# Tuning a minibinder against phosphoglycerate kinase

The target is phosphoglycerate kinase from Pseudomonadota, possibly a single domain of it.

Target sequence: MSLWLARHAQPLVAPGICYGATDMAADAQLTLQAARALALELPLGIAVRVSPLRRCQQLAEALQAERHDLHFTTDMRLREMDFGLWEGVAWTDIPRAAIDAWTADFAQHRFGGQESANEVLERVASAWDALHALHDTLWIAHSGIAQAATLLHQGMRHISRAEDWPLSKLPYGGWVRF

Starting minibinder: MSYNLSDEEFFEIIEELQKIDVDYEEKYEELYEKLRKANPELSDEELERLARKVFVVILMFADQ

Folding the sequences together gives this model.
Amino acid sequence: MSLWLARHAQPLVAPGICYGATDMAADAQLTLQAARALALELPLGIAVRVSPLRRCQQLAEALQAERHDLHFTTDMRLREMDFGLWEGVAWTDIPRAAIDAWTADFAQHRFGGQESANEVLERVASAWDALHALHDTLWIAHSGIAQAATLLHQGMRHISRAEDWPLSKLPYGGWVRF
Amino acid sequence: MSYNLSDEEFFEIIEELQKIDVDYEEKYEELYEKLRKANPELSDEELERLARKVFVVILMFADQ
């Protein structure tokens, strides 16, 4: 059994805007390109779980058009971190003190008031625990979810320090296997 | 722990990390040097811990 994780294509958002839970669409042409590339690689009949956010749903729809053998289920646990009060705000308009408060307690601080890093990790761990032992699964999700999956693959279900959080990059429209 | 880094320098790194061809290690080293310059009183060990914490937060912003 393995987990595939595909990241949505580049979102249609102005440079320098903070977003996570904000329901941004992704570029349609880049979404089609990502879906076509992914369709060539996926095992027959892989179970697909999809973040509820539009940018991920777009990739799922494009992939479904390429692969009629796949069955898609929306999974709320795969949504990106909610940045609360700071959703839709330019980075430069967020008070530096608010960002520094997050730096001081990355693991437990709820940046913008909604979710901490450990709370994201906890809900992704729930999705991870539900993975089928005998069948491959594809998650269509976000960078933060890929980072959480990396930690879970290493056996870490909680972090205590910012240094524990992975520094890996998954490009838009790319995928990784665990 | 409080630390010195200008808003301009902080947000510039976020902007660079959003680029497609960005080298994360290169940007980390740039952050480290900016922090070293702005916080000359910190030991190398303190600076490394700070740079790692700051970079993780920056990455969370840059890589949605």

Every structure and every effect on binding described here comes from a prediction model, with nothing measured in a lab.

## The binder's loops and tail

Round 1. What does Ser43Thr do in a binder loop that has no steady contact with the target?

Prediction: The modelled interface is about as good as before. Threonine makes no lasting contact either, so its extra methyl group probably goes unnoticed. The parent sequence, meaning the best design so far, keeps serine.

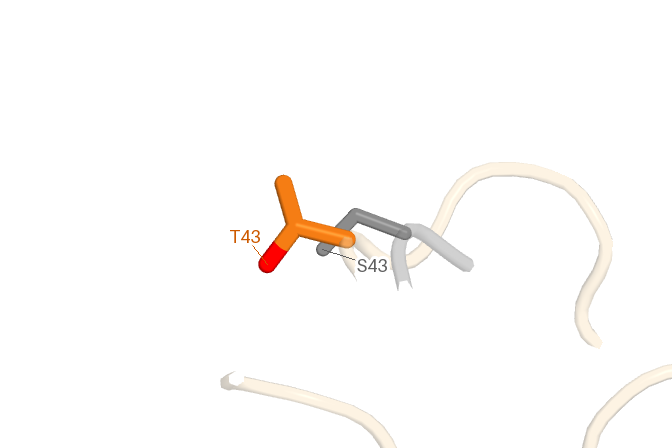
Ser43Thr with no target residue close enough to draw; in close-ups the old side chain is gray, the new one orange and target residues blue. Dashes in these pictures mark polar contacts in a single prediction; the text goes by what most predictions agree on, which may be fewer bonds.

Round 2. Tyr3, in the binder's N-terminal loop, hydrogen bonds to target Arg96 and Asp100 and rests against the latter. How does Tyr3Glu fare?

Prediction: This is expected to be a weaker binder. Glutamate finds no steady partner, even with an arginine nearby, suggesting that charge cannot replace tyrosine's ring and hydroxyl. Tyrosine stays.

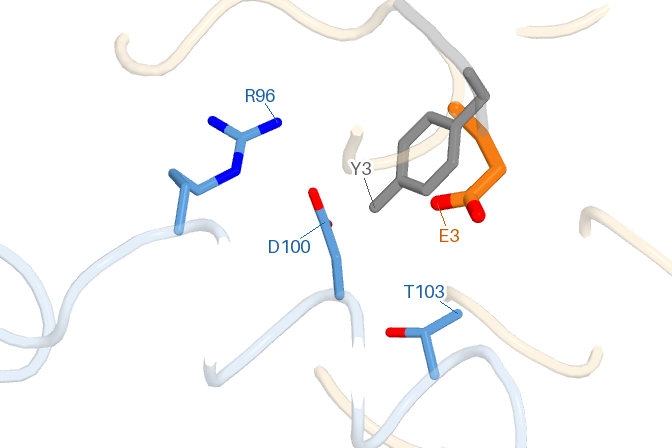
Tyr3Glu beside target Arg96, Asp100 and Thr103.

Round 3. In the binder's tail, Asp63 forms a salt bridge with target Arg7 and hydrogen bonds to Ser143. Binder Gln64 lies against target Tyr19 and Phe83, its backbone bonded to His8. What follows from Asp63Gly with Gln64Arg?

Prediction: The modelled interface improves, and both swaps enter the parent sequence. Gly63 binds target Arg7 and Ser143 through its backbone. Arg64 retains glutamine's contacts and adds a salt bridge to target Glu80, packing against Gly20 and Glu80, and backbone bonds to Tyr19 and His142. Glycine's flexibility may help the long arginine settle, though their contributions cannot be separated.

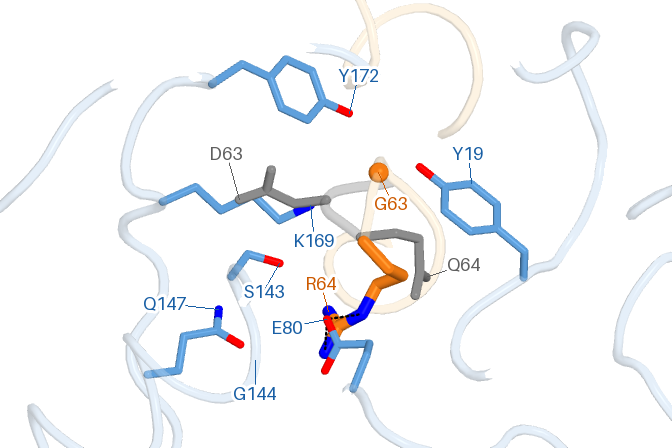
Asp63Gly and Gln64Arg among target residues including Tyr19, Glu80 and Ser143.

## The faces of helices 1 and 3

Round 4. On binder helix 1, Asp7 makes a salt bridge with target Arg96, while Phe10 leans on Arg96 and Ile99. What happens with Asp7Tyr and Phe10Tyr together?

Prediction: The pair is predicted to bind worse and is dropped. Tyr7 touches target Thr92 and Arg96 and bonds to the backbone of Ile94 and Arg96, but the salt bridge is gone. Tyr10 holds on only to Ile99, which binder Phe11 lets go of. Either the lost charge pair or the rearranged packing could be responsible.

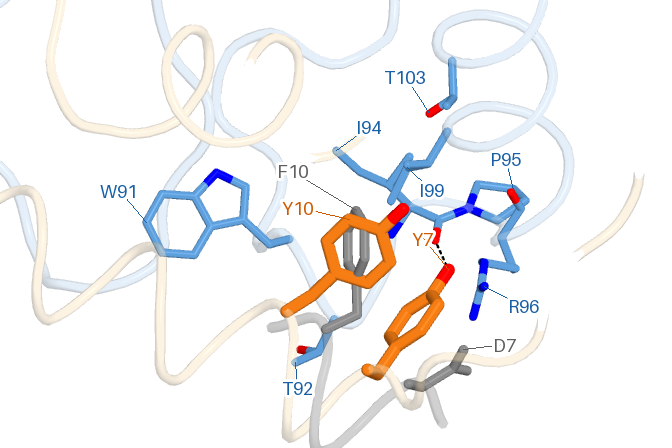
Asp7Tyr and Phe10Tyr near target Thr92, Ile94, Arg96 and Ile99.

Round 5. On binder helix 3, Lys53 sits against target Ala162 and Glu163, and Leu59 against Leu167. What comes of Lys53Ala plus Leu59Asn?

Prediction: A stronger binder is expected, so the parent sequence takes both. Ala53 only grazes target Thr103 and Ala162, Asn59 still meets Leu167, and binder Arg52 loses its hold on target Glu163, Trp165 and Leu167. These contacts do not explain the gain, and neither swap can be credited alone.

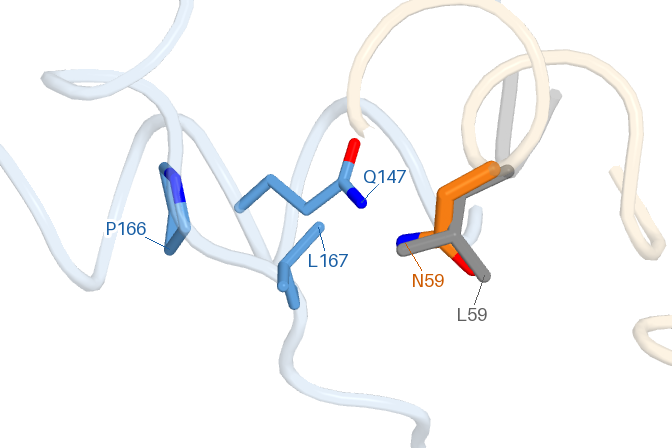
Leu59Asn with target Gln147, Pro166 and Leu167.

Round 6. Gln18, on binder helix 1, just brushes target Gly16 and Trp91. Does Gln18Leu make a difference?

Prediction: The modelled interface hardly changes, and glutamine remains. Leucine only skims target Gly16, probably burying too little surface to profit from being hydrophobic.

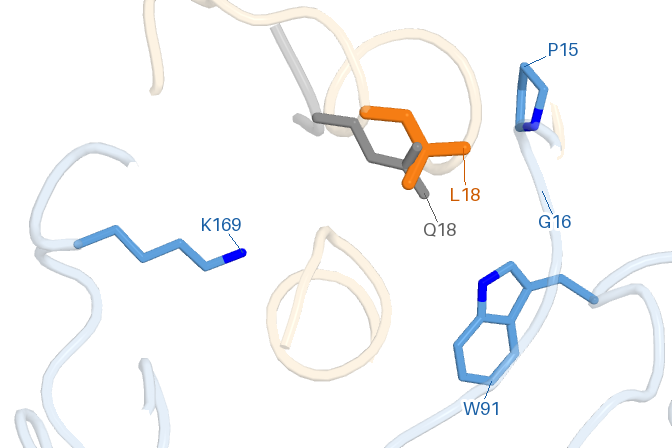
Gln18Leu near target Pro15, Gly16, Trp91 and Lys169.

Round 7. Binder loop residue Ser6 scarcely reaches target Arg96, while Met60 on helix 3 nestles among target Trp102, Phe106 and Trp165. How do Ser6Gln and Met60Val perform?

Prediction: The modelled interface deteriorates, so neither is kept. Gln6 stays marginal. Val60 trades target Trp165 for Phe83, and binder Arg64 loses its backbone bond to target His8. Short, branched valine plausibly fills this aromatic pocket less well than flexible methionine, although it is not tried alone.

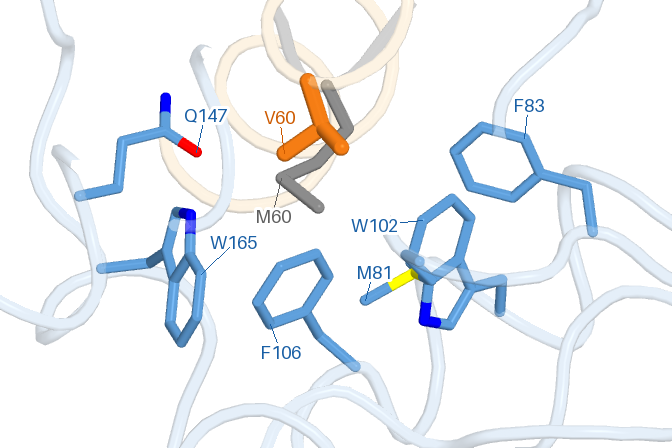
Met60Val among target residues including Phe83, Trp102, Phe106 and Trp165.

Round 8. Val56, on binder helix 3, fits against target Phe106, Ala162 and Trp165. What is the effect of Val56Trp?

Prediction: This variant is predicted to bind worse, and valine stays. Tryptophan bonds to the backbone of target Ala162 and Trp165 and spreads onto Glu163 and Leu167, but leaves Phe106. The ring seems too large for valine's niche, and a longer reach apparently does not compensate.

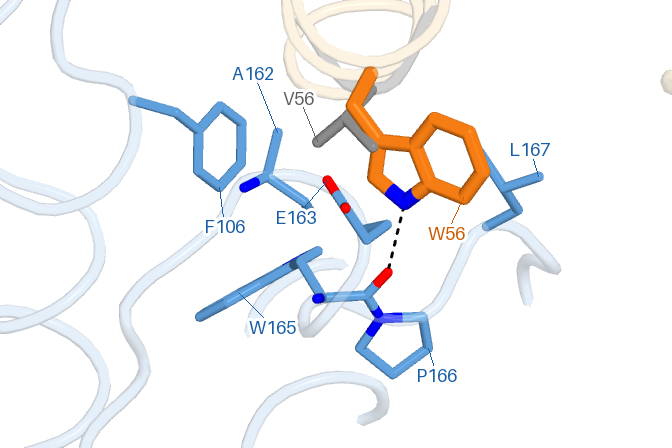
Val56Trp with target Phe106, Ala162, Glu163, Trp165 and Leu167.

Round 9. Binder Asp7 pairs with target Arg96, and Ala62 in the binder's tail lightly touches target Lys169. Where do Asp7Pro and Ala62Asp lead?

Prediction: The result is expected to be a weaker binder and is set aside. Pro7 has no steady contact. Asp62 bonds to the backbone of target Gly16 and, through its own backbone, to Lys169. As in round 4, the Arg96 salt bridge disappears and binder Phe11 leaves target Ile99. That hints that Asp7 matters, though a second swap clouds both rounds.

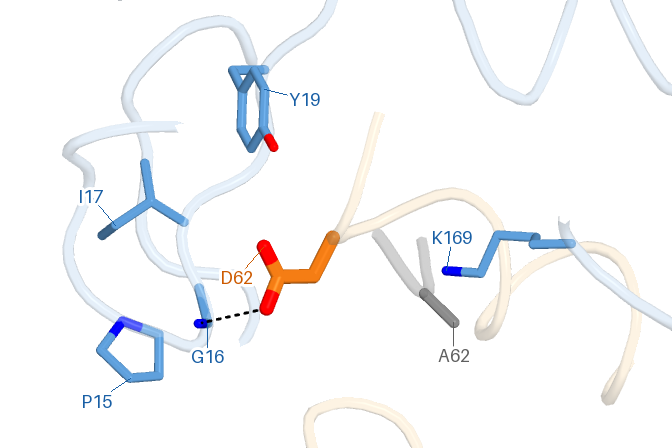
Ala62Asp beside target Pro15, Gly16, Ile17, Tyr19 and Lys169.

Round 10. Phe11, on binder helix 1, covers target Trp91, Thr92 and Ile99. What does Phe11Arg bring?

Prediction: The modelled interface deteriorates, and phenylalanine is retained. Of those partners, arginine keeps only Thr92. A charged group is probably a poor cover for this largely hydrophobic patch, and a new salt bridge from binder Arg49 to target Glu163 does not make up for it.

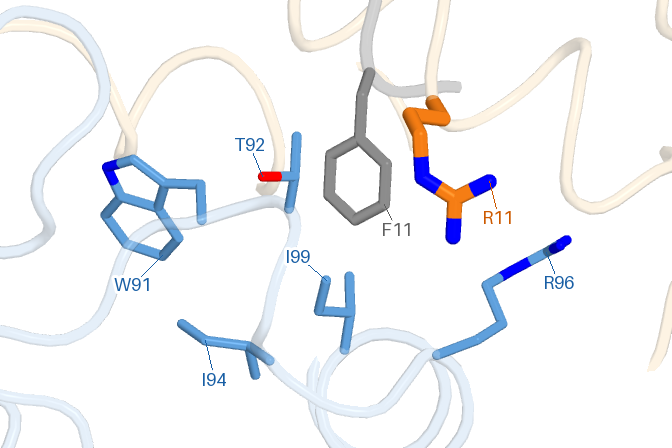
Phe11Arg near target Trp91, Thr92 and Ile99.

## Helix 3 along the target's Trp102 and Glu163

Round 11. Binder Val57 tucks against target Trp102, Thr103 and Phe106. How does the site respond to Val57His?

Prediction: This design is predicted to bind far worse and is discarded. Histidine touches the same residues and adds a hydrogen bond to Thr103, while binder Tyr3 loses target Asp100. A bulkier, polar ring in a snug hydrophobic spot may disturb how the whole binder sits.

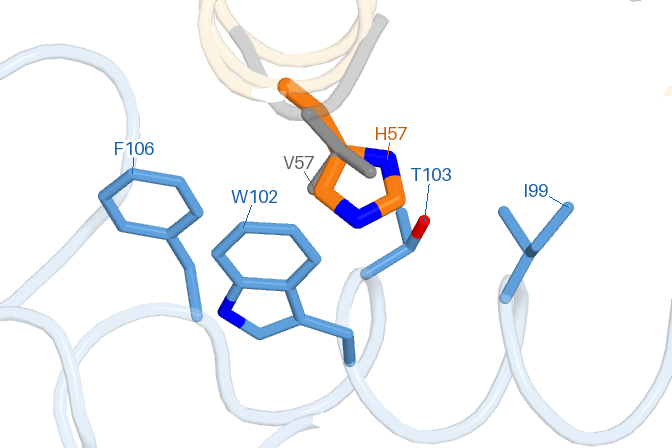
Val57His against target Ile99, Trp102, Thr103 and Phe106.

Round 12. Arg49, on binder helix 3, makes only glancing contact with target Glu163. What changes with Arg49His?

Prediction: Expected binding is about the same, so the parent sequence keeps arginine. Histidine hydrogen bonds to Glu163, but a bond at the rim probably adds little because water competes for both partners.

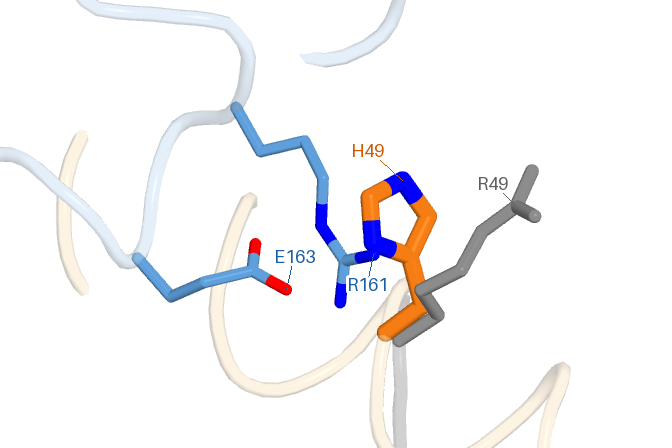
Arg49His near target Arg161 and Glu163.

Round 13. Phe61, at the end of binder helix 3, is surrounded by target Trp91, Ile99, Trp102 and Phe111. How does Phe61Tyr fare?

Prediction: A weaker binder is expected, and the swap is dropped. Tyrosine keeps only Trp91. The pocket likely has neither room nor a partner for the hydroxyl, displacing the ring.

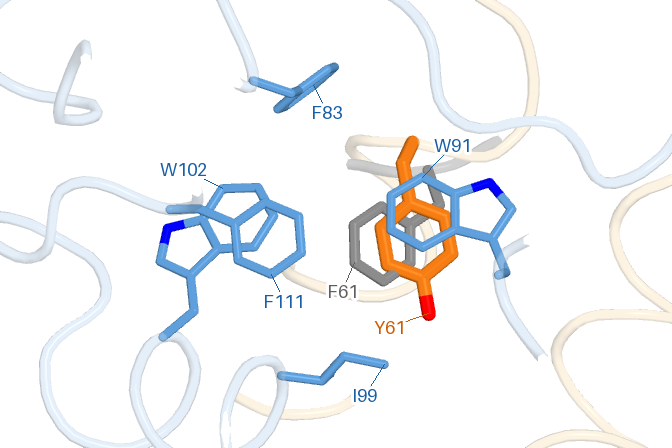
Phe61Tyr with target Phe83, Trp91, Ile99, Trp102 and Phe111.

Round 14. Back at binder Val57, set against target Trp102, Thr103 and Phe106, what does Val57Ile do?

Prediction: The modelled interface deteriorates, though less than with histidine, and valine stays. Isoleucine has the same partners, while binder Asp21 gains a salt bridge to target Arg7, so the contacts offer no clear explanation. Since both larger residues lose ground, space is the likely limit, with histidine's polarity perhaps an extra cost.

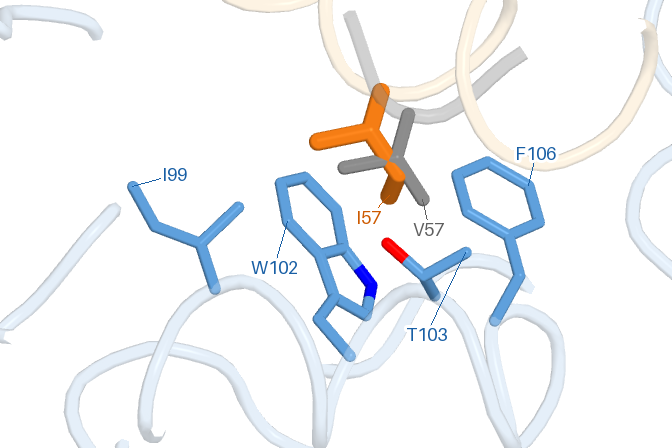
Val57Ile against target Ile99, Trp102, Thr103 and Phe106.

## The N-terminal loop, the Trp91 region and helix 2

Round 15. Binder Tyr3 links target Arg96 and Asp100. What happens with Tyr3Lys?

Prediction: It is predicted to bind worse, leaving tyrosine in place. Lysine makes no steady contact, although binder Asn4 picks up a bond to target Asp100. With neither charge working here, tyrosine's combination of a flat ring and a hydrogen bonding tip is probably what counts.

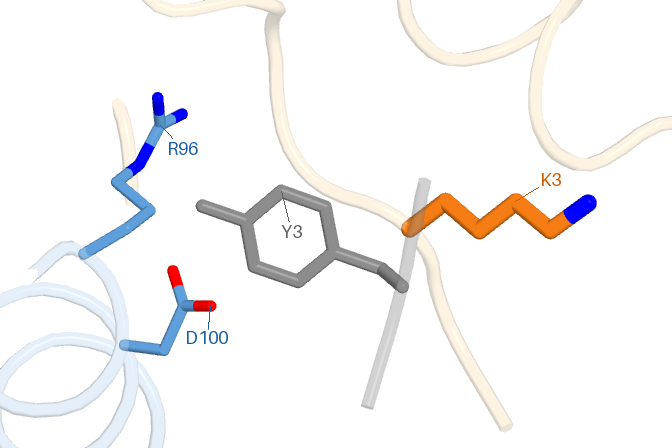
Tyr3Lys beside target Arg96 and Asp100.

Round 16. Binder Ser6 lies at the fringe of target Arg96. What is the effect of Ser6Glu?

Prediction: The modelled interface is essentially unchanged, and serine stays. Glutamate remains peripheral and forms no salt bridge. This apparent tolerance fits Met60Val being the costlier swap in round 7, without proving it.

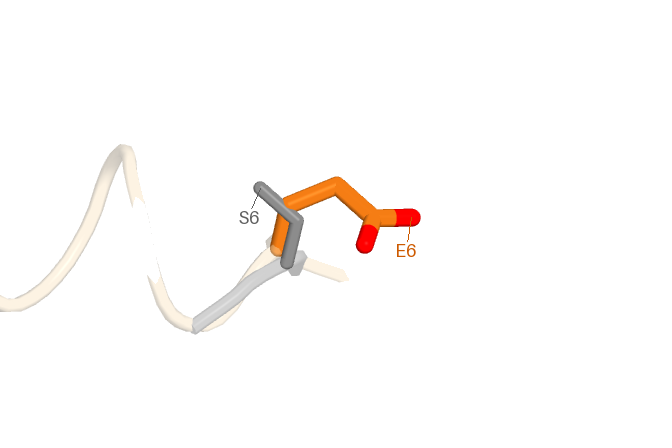
Ser6Glu, with no target residue near enough to draw.

Round 17. Binder Phe61 occupies the pocket lined by target Trp91, Ile99, Trp102 and Phe111. What comes of Phe61Leu?

Prediction: The modelled interface improves, and leucine joins the parent sequence. It packs against Ile99, Trp102 and Phe111 while its backbone bonds to Trp91. Binder Gln18 and Arg52 also gain bonds to the target backbone at Gly16 and Glu163, respectively. Taken with the tyrosine result, this suggests a tight hydrophobic pocket where a smaller side chain lets the binder seat more comfortably.

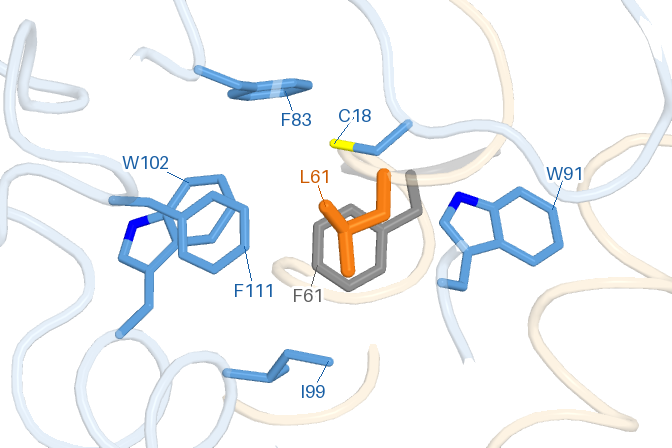
Phe61Leu among target Cys18, Phe83, Trp91, Ile99, Trp102 and Phe111.

Round 18. Neither Val22, in a binder loop, nor Lys27, on helix 2, steadily touches the target. What do Val22Pro and Lys27Ile do together?

Prediction: The design is expected to bind about as well as the parent sequence, which stands. Both new residues stay clear of the target, probably explaining the indifference, although binder Asn59 loses a hydrogen bond to target Lys169.

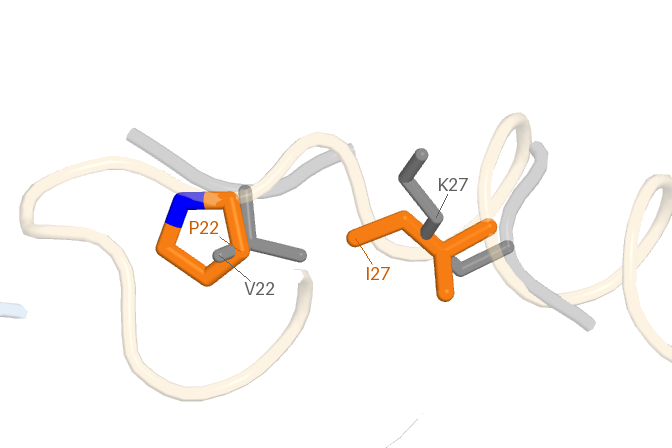
Val22Pro and Lys27Ile, with no target residue close enough to draw.

## What this target wants

The best design comes from round 17 and carries Lys53Ala, Leu59Asn, Phe61Leu, Asp63Gly and Gln64Arg. It is predicted to bind far better than the starting sequence, with a confidently modelled interface.

Best sequence: MSYNLSDEEFFEIIEELQKIDVDYEEKYEELYEKLRKANPELSDEELERLARAVFVVINMLAGR

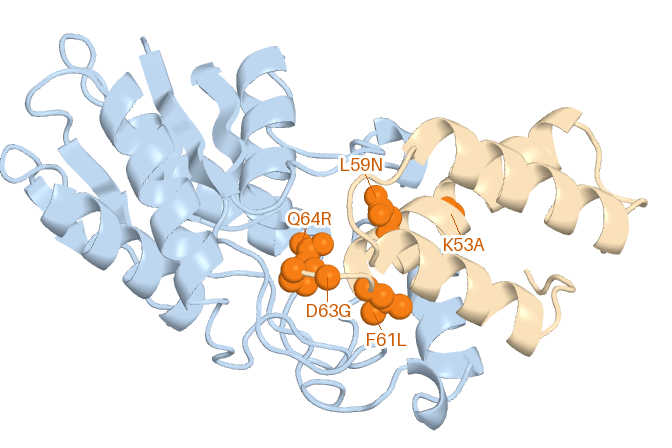
The final complex, with the target pale blue, the binder pale orange and side chains that differ from the start as orange spheres.

The predictions favor closely fitted hydrophobic side chains on binder helix 3: valine at 56 and 57, leucine at 61 and probably methionine at 60, facing the target surface built from Ile99, Trp102, Phe106, Phe111 and Trp165. On helix 1, they favor Phe11 over target Trp91 and Thr92.

Polar contacts flank this core. The models prefer binder Tyr3 across target Arg96 and Asp100 and, less certainly, Asp7 paired with Arg96. In the tail they favor Gly63 together with Arg64, which reaches target Glu80. Binder Ala53 and Asn59 are likewise supported only as a pair, and in the best design Asn59 hydrogen bonds to target Leu167 and Lys169.

The swaps tried at binder positions 18, 22, 27, 43 and 49, and glutamate at 6, make little predicted difference. What the predictions advise against is extra bulk at 56, 57 or 61, a charged replacement at 3 or 11, and trading a snug hydrophobic fit for an added hydrogen bond.